# Fitting a helical minibinder to a Halobacillus WYL domain

A lone tyrosine stands out among the aliphatic and polar side chains on one β-sheet face of the target, a WYL domain-containing protein from Halobacillus. A 70-residue minibinder was modelled against this face. All structures were computed, as was every judgement of whether a mutation raised, lowered or preserved binding; nothing was measured.

Target sequence: MIKLLNRASKTKRSLGMMYIDENGNVTQRKIRVVEVRVNHVLAYCYNRKQVRSFKKDGVLSVYPYKERTGVAVNG

Starting binder: SMSEEELYERARELLRSRSPEAVREFAREMGIPPEQFLQAVRIAPEQIDDEEEAVRTLLRVFKKLARRRN

At the start, binder helix 3 lay across target M18, the stretch from N23 to Q28, and the tyrosine, Y63. Helix 4 covered target I20 and L60 and reached D57. Each design was made from the running best and compared with it.

## 1. Q36M, I43V, R68M

Binder Q36 hydrogen-bonded to target N25 and the N23 backbone, I43 lay against target M18, V26, T27 and Q28, and binder R68 bonded to the target E22 backbone. The calculations suggested far poorer binding, and the starting design stayed.

Neither methionine could preserve those hydrogen bonds, and the shorter valine reached only target Q28. Polar anchoring and central packing were lost together, so either could have been responsible.

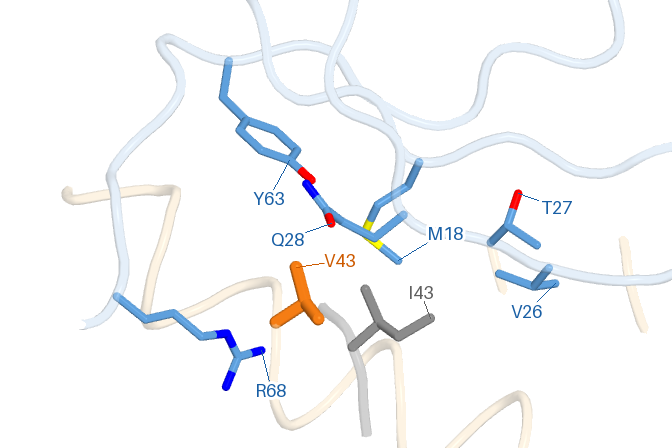
Binder I43V near target M18, V26, T27 and Q28, with the old side chain gray, the new one orange and target residues blue, as in all the close-ups. The close-ups each come from a single predicted structure, whose polar contacts are dashed; only those that persist from model to model count as bonds in the text.

## 2. Q36H, Q47E

Binder Q36 bonded to the target's N23–N25 turn, while Q47 rested on target Q28 and Y63. With these mutations the predicted hold on the target was stronger, and this became the running best.

H36 packed on target G24 and N25 without the glutamine's hydrogen bonds. E47 kept its packing and added a hydrogen bond to target Y63 and a salt bridge to target R68. A carboxylate suits those partners and may explain the gain, although neither mutation was tested alone.

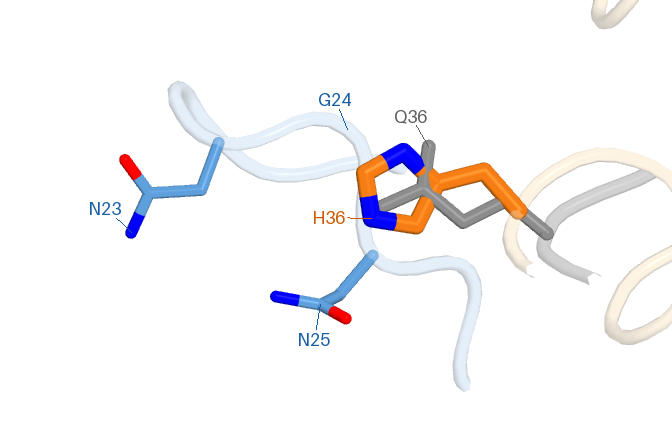
Binder Q36H beside target N23, G24 and N25.

## 3. E46R, E51P, R60Q

Binder E46 bonded through its backbone to target R68, E51 had no steady contact, and R60 packed on target L60 and bonded to its backbone. The predicted interaction was essentially unaffected, so design 2 remained the running best.

The pose shifted, with Q60 lying on target S61 and bonding to the V62 backbone. R46 only grazed target R68, and P51 stayed clear. One backbone bond at position 60 may simply have replaced another.

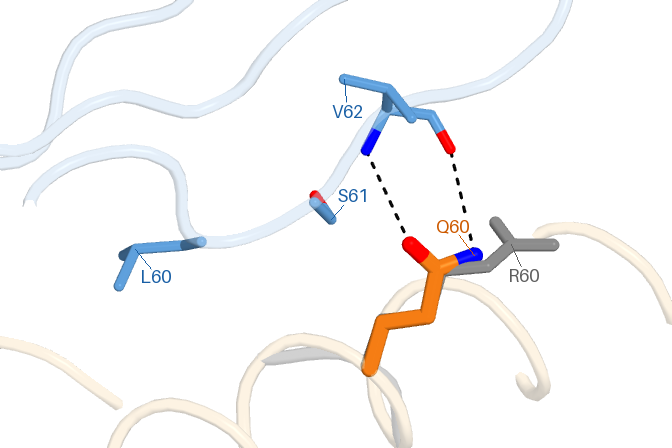
Binder R60Q near target L60, S61 and V62, with the old binder laid onto the new pose.

## 4. I43G, T57E, R68M

Binder I43 covered target M18, V26 and T27, T57 touched target M18 and L60, and binder R68 bonded to the target D21 backbone. Predicted affinity was severely compromised, and the mutations were dropped.

No reliable pose emerged, so any explanation rests on the parent structure. Glycine would strip out the central packing, glutamate would put charge against hydrophobic side chains, and methionine could not replace arginine's hydrogen bond.

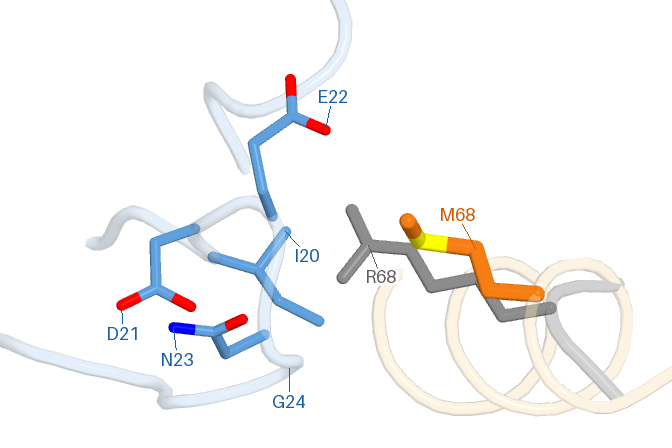
Binder R68M near target I20 to G24, with the variant laid onto the earlier design's pose.

## 5. H36Q, V55A, R60Q

Binder H36 sat on target G24 and N25, V55 made no lasting contact, and R60 engaged target L60. The likely effect was that binding became neither stronger nor weaker, and design 2 was retained.

In a shifted pose, Q36 packed on target I20, G24 and V26 and bonded to the G24 backbone, while Q60 barely reached target L60. Binder E47 traded its salt bridge for a hydrogen bond to target Q28, suggesting that the bridge was replaceable.

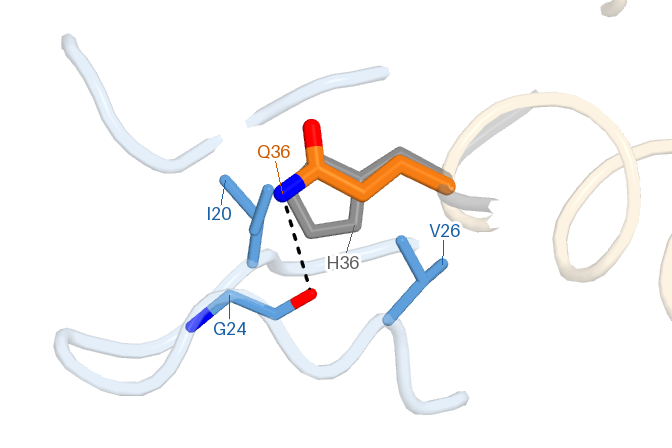
Binder H36Q near target I20, G24 and V26, with the old binder laid onto the new pose.

## 6. Q39R, E53M, K64L

Binder Q39 bonded to target N25 and the V26 backbone, and E53 grazed target S61. K64 lay along target I20 and L60, making a salt bridge and a backbone hydrogen bond with target D57. Modelling suggested poorer binding, so this set was left behind.

R39 retained the V26 bond and M53 remained peripheral, but L64 scarcely touched the lysine's former partners. Lysine offers a greasy stem with a charged tip, and losing that combination was the most plausible cost.

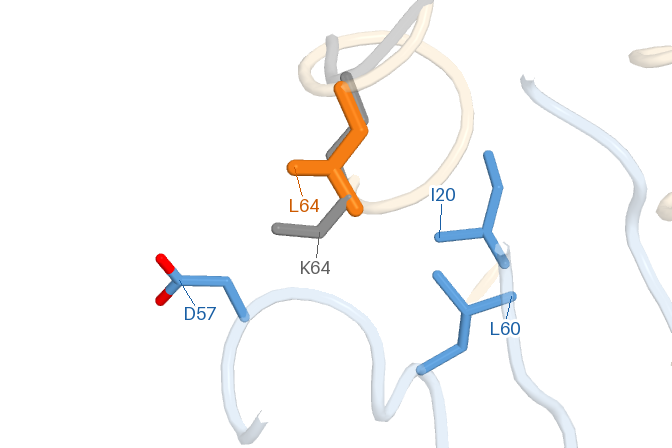
Binder K64L near target I20, D57 and L60.

## 7. R60Q, V61A

Binder R60 and V61 both rested on target L60. The computed hold on the target was about the same, and the running best did not change.

Q60 contacted target M1 and S61 and bonded to the V62 backbone. A61 still packed on target L60 and gained a backbone-to-backbone hydrogen bond with it. A closer approach of the helix may have made up for the smaller side chain.

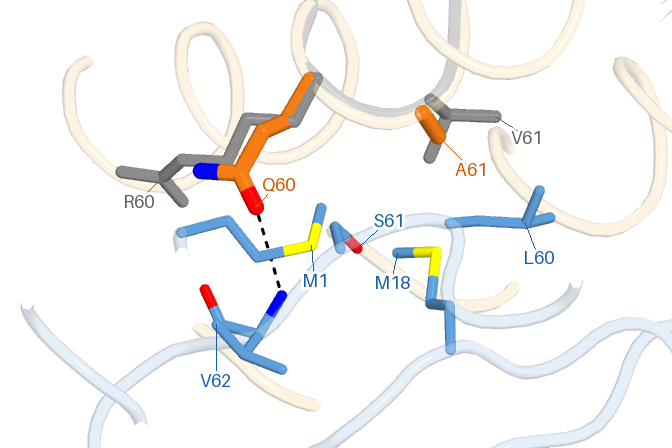
Binder R60Q and V61A near target M1, M18 and L60 to V62, with the old binder laid onto the new pose.

## 8. Q39H, I48T, R68S

Binder Q39 bonded to target N25 and V26, I48 leaned on target Y63, and binder R68 engaged target D21 and E22. Interaction was predicted to be strongly disfavoured, and design 2 was kept.

The complex could not be placed with confidence. Threonine would offer the tyrosine less hydrophobic surface, and serine would probably fall short of the target loop. Every design lacking binder R68 had fared badly, though always with other mutations present.

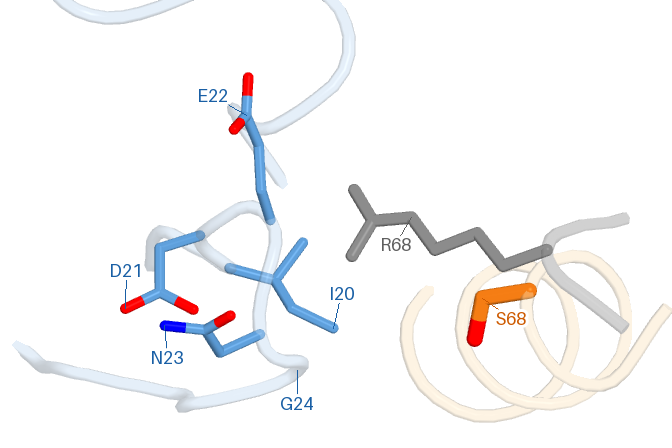
Binder R68S near target I20 to G24.

## 9. R60Q, A66K

Binder R60 bonded to the target L60 backbone, whereas A66 had no regular partner. Predicted affinity was effectively unaltered, and neither mutation was carried forward.

The binder shifted again, leaving Q60 against target S61 and K66 without steady contact. Binder H36 and Q39 picked up packing on target V26 as A40 lost it, apparently an even exchange.

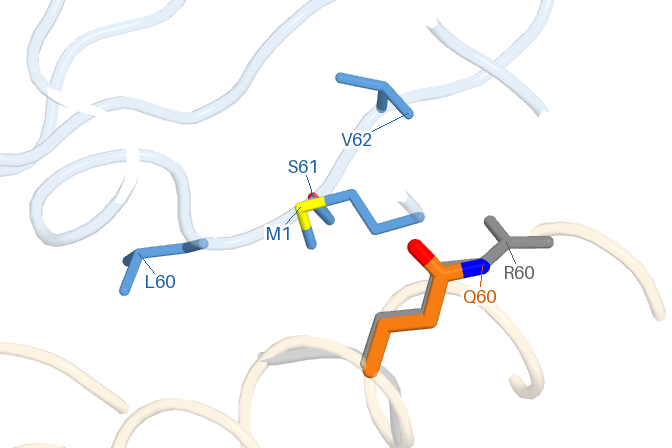
Binder R60Q near target M1 and L60 to V62, with the old binder laid onto the new pose.

## 10. E47D, D49N, R68K

Binder E47 paired with target R68, D49 paired with target K66, and binder R68 bonded to the target D21 backbone. Conservative as these mutations were, the predicted effect was weaker binding, and they were discarded.

D47 preserved the glutamate's contacts, and binder K68 bonded to the backbone of target D21 and E22. Neutral N49, however, only brushed target K66. That missing salt bridge was the clearest loss, although shortening the other two side chains may have contributed.

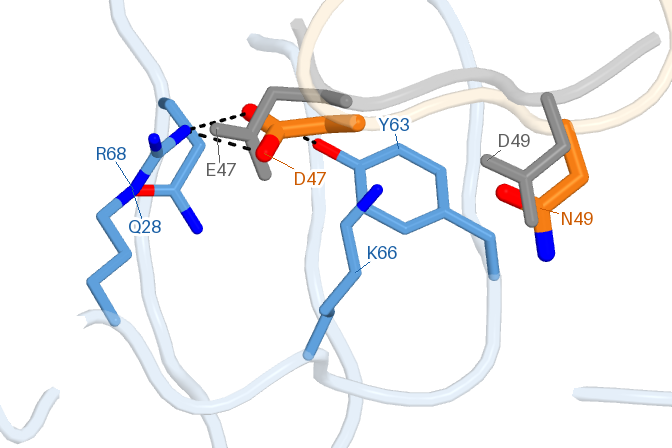
Binder E47D and D49N near target Q28, Y63, K66 and R68.

## 11. E47I, K64E

Binder E47 bonded to target Y63 and R68, and K64 paired with target D57. The computation pointed to much poorer binding, leaving design 2 in place.

There was no trustworthy pose to inspect. Isoleucine could make neither polar contact, and E64 would face an aspartate of like charge. Together with design 6, this suggested that position 64 needed its positive charge.

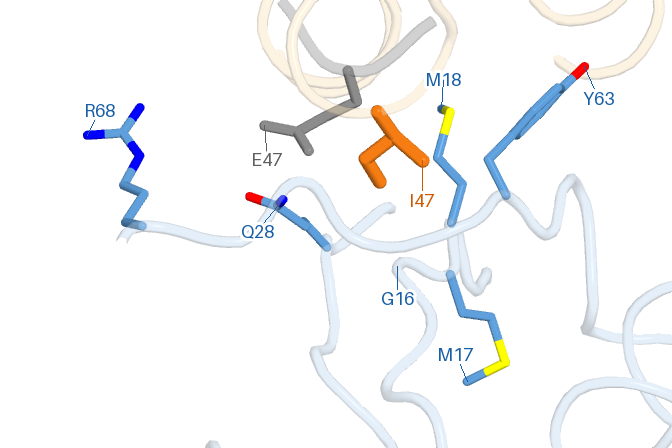
Binder E47I near target M18, Q28, Y63 and R68.

## 12. H36K, T57Y, R60M

Binder H36 lay on target G24 and N25, T57 on target M18 and L60, and R60 bonded to the target L60 backbone. The modelled hold was far weaker, and the mutations were not kept.

K36 hydrogen-bonded to the target turn, Y57 spread across target M18, V26 and L60, and M60 packed without a hydrogen bond. Binder I43 lost target T27, and A44 lost target M18. The bulky tyrosine may have disturbed helix 3's seating, but the contacts did not fully explain so large a drop.

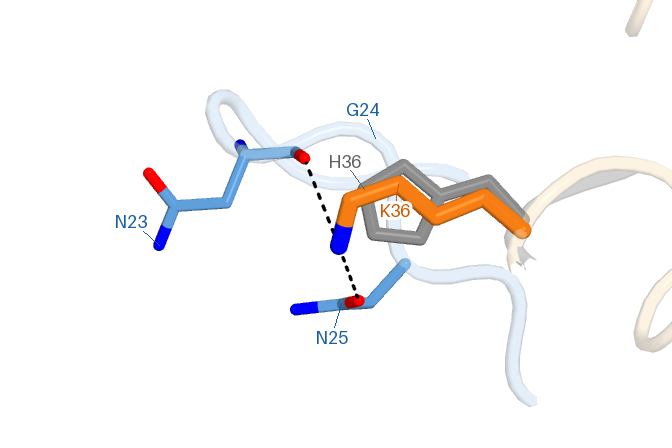
Binder H36K beside target N23, G24 and N25.

## 13. H36Q, Q39A

Binder H36 packed on the target turn, and Q39 bonded to target N25 and the V26 backbone. The interaction was expected to be little affected, so design 2 continued as the running best.

Q36 recovered its original hydrogen bonds, while A39 hardly touched target V26. Either the bonds from position 39 mattered little, or Q36 compensated for them.

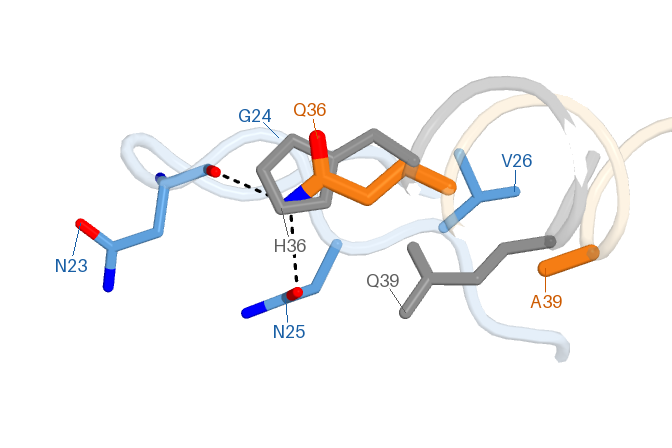
Binder H36Q and Q39A near target N23 to V26.

## 14. H36S, E47Y

Binder H36 contacted target G24 and N25, while E47 packed on target Q28 and Y63 and paired with target R68. Computed affinity stayed about level, and the pair was not adopted.

S36 bonded to the target G24 backbone, and Y47 packed against all three of the glutamate's partners. Aromatic packing seemed able to stand in for the charge interaction.

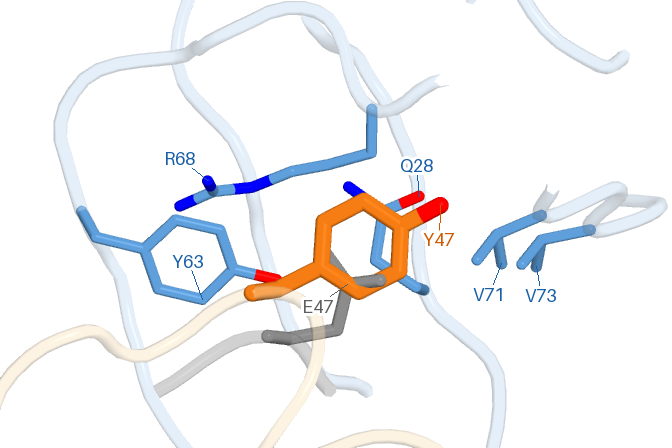
Binder E47Y near target Q28, Y63, R68, V71 and V73.

## 15. P45V, T57A, R60Q

Binder P45 had no steady contact, T57 touched target M18 and L60, and R60 bonded to the target L60 backbone. The predicted effect was stronger binding, making this the new running best.

A57 now lay against target Y63, and Q60 packed on target M1 and S61 while bonding to the V62 backbone. Binder H36 gained target I20 and V26; V45 stayed out of contact. Earlier designs carrying R60Q had all been neutral, so the other mutations probably mattered. Alanine may have let helix 4 settle closer, or removing proline may have relaxed helix 3.

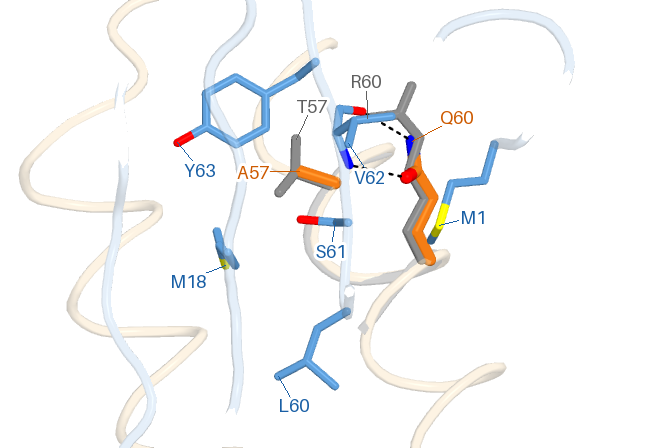
Binder R60Q and T57A near target M1, M18 and L60 to Y63, with the old binder laid onto the new pose.

## 16. E53F, Q60W

In the running best, binder E53 packed on target Y63 and P64, and Q60 bonded to the target V62 backbone. The models suggested far poorer binding, and both mutations were rejected.

F53 retained only target P64. W60 still touched target M1 and S61 but lost the hydrogen bond. The two large rings probably fitted this strand poorly, though their effects could not be separated.

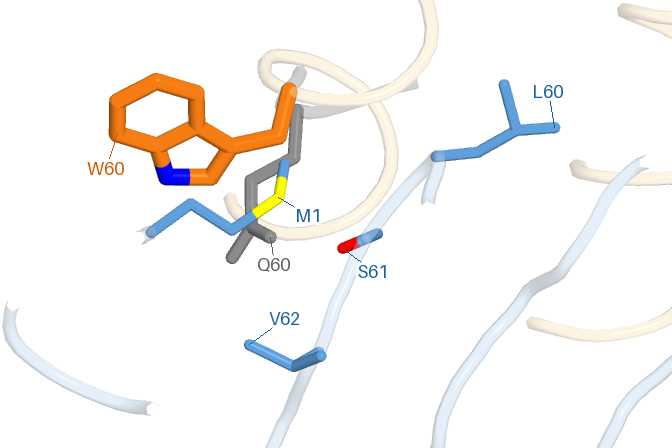
Binder Q60W near target M1, L60, S61 and V62.

## What the predictions favour

Design 15 was the best overall, carrying Q36H, P45V, Q47E, T57A and R60Q. It had a confidently modelled interface and was predicted to bind better than the start.

Final binder: SMSEEELYERARELLRSRSPEAVREFAREMGIPPEHFLQAVRIAVEEIDDEEEAVRALLQVFKKLARRRN

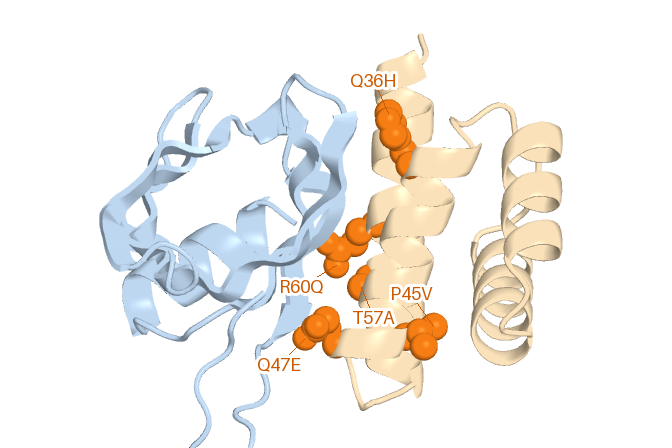
The final complex, with the target pale blue, the binder pale orange and side chains that differ from the start as orange spheres.

The predictions favour hydrophobic cover for the sheet: binder I43 over target M18 and V26 to Q28, I48 against target Y63, and binder 61 and 65 on target L60. Binder 57 did best as alanine, and glutamine at 60 suited the exposed backbone of target V62.

They also favour keeping binder K64 and R68. In the final model K64 lay along target D57, V59 and L60 and bonded to the K56 backbone, while binder R68 had taken over the salt bridge to target D57. There was more freedom at binder 36, where histidine, glutamine and serine all served, and at 47, where glutamate and tyrosine were comparable.

The changes to avoid appear to be shrinking binder 43, placing bulk or charge at 57, putting large hydrophobic residues at 60, replacing K64 or R68, and perhaps neutralising D49. Each was seen only alongside other mutations, so these remain inferences from computed designs.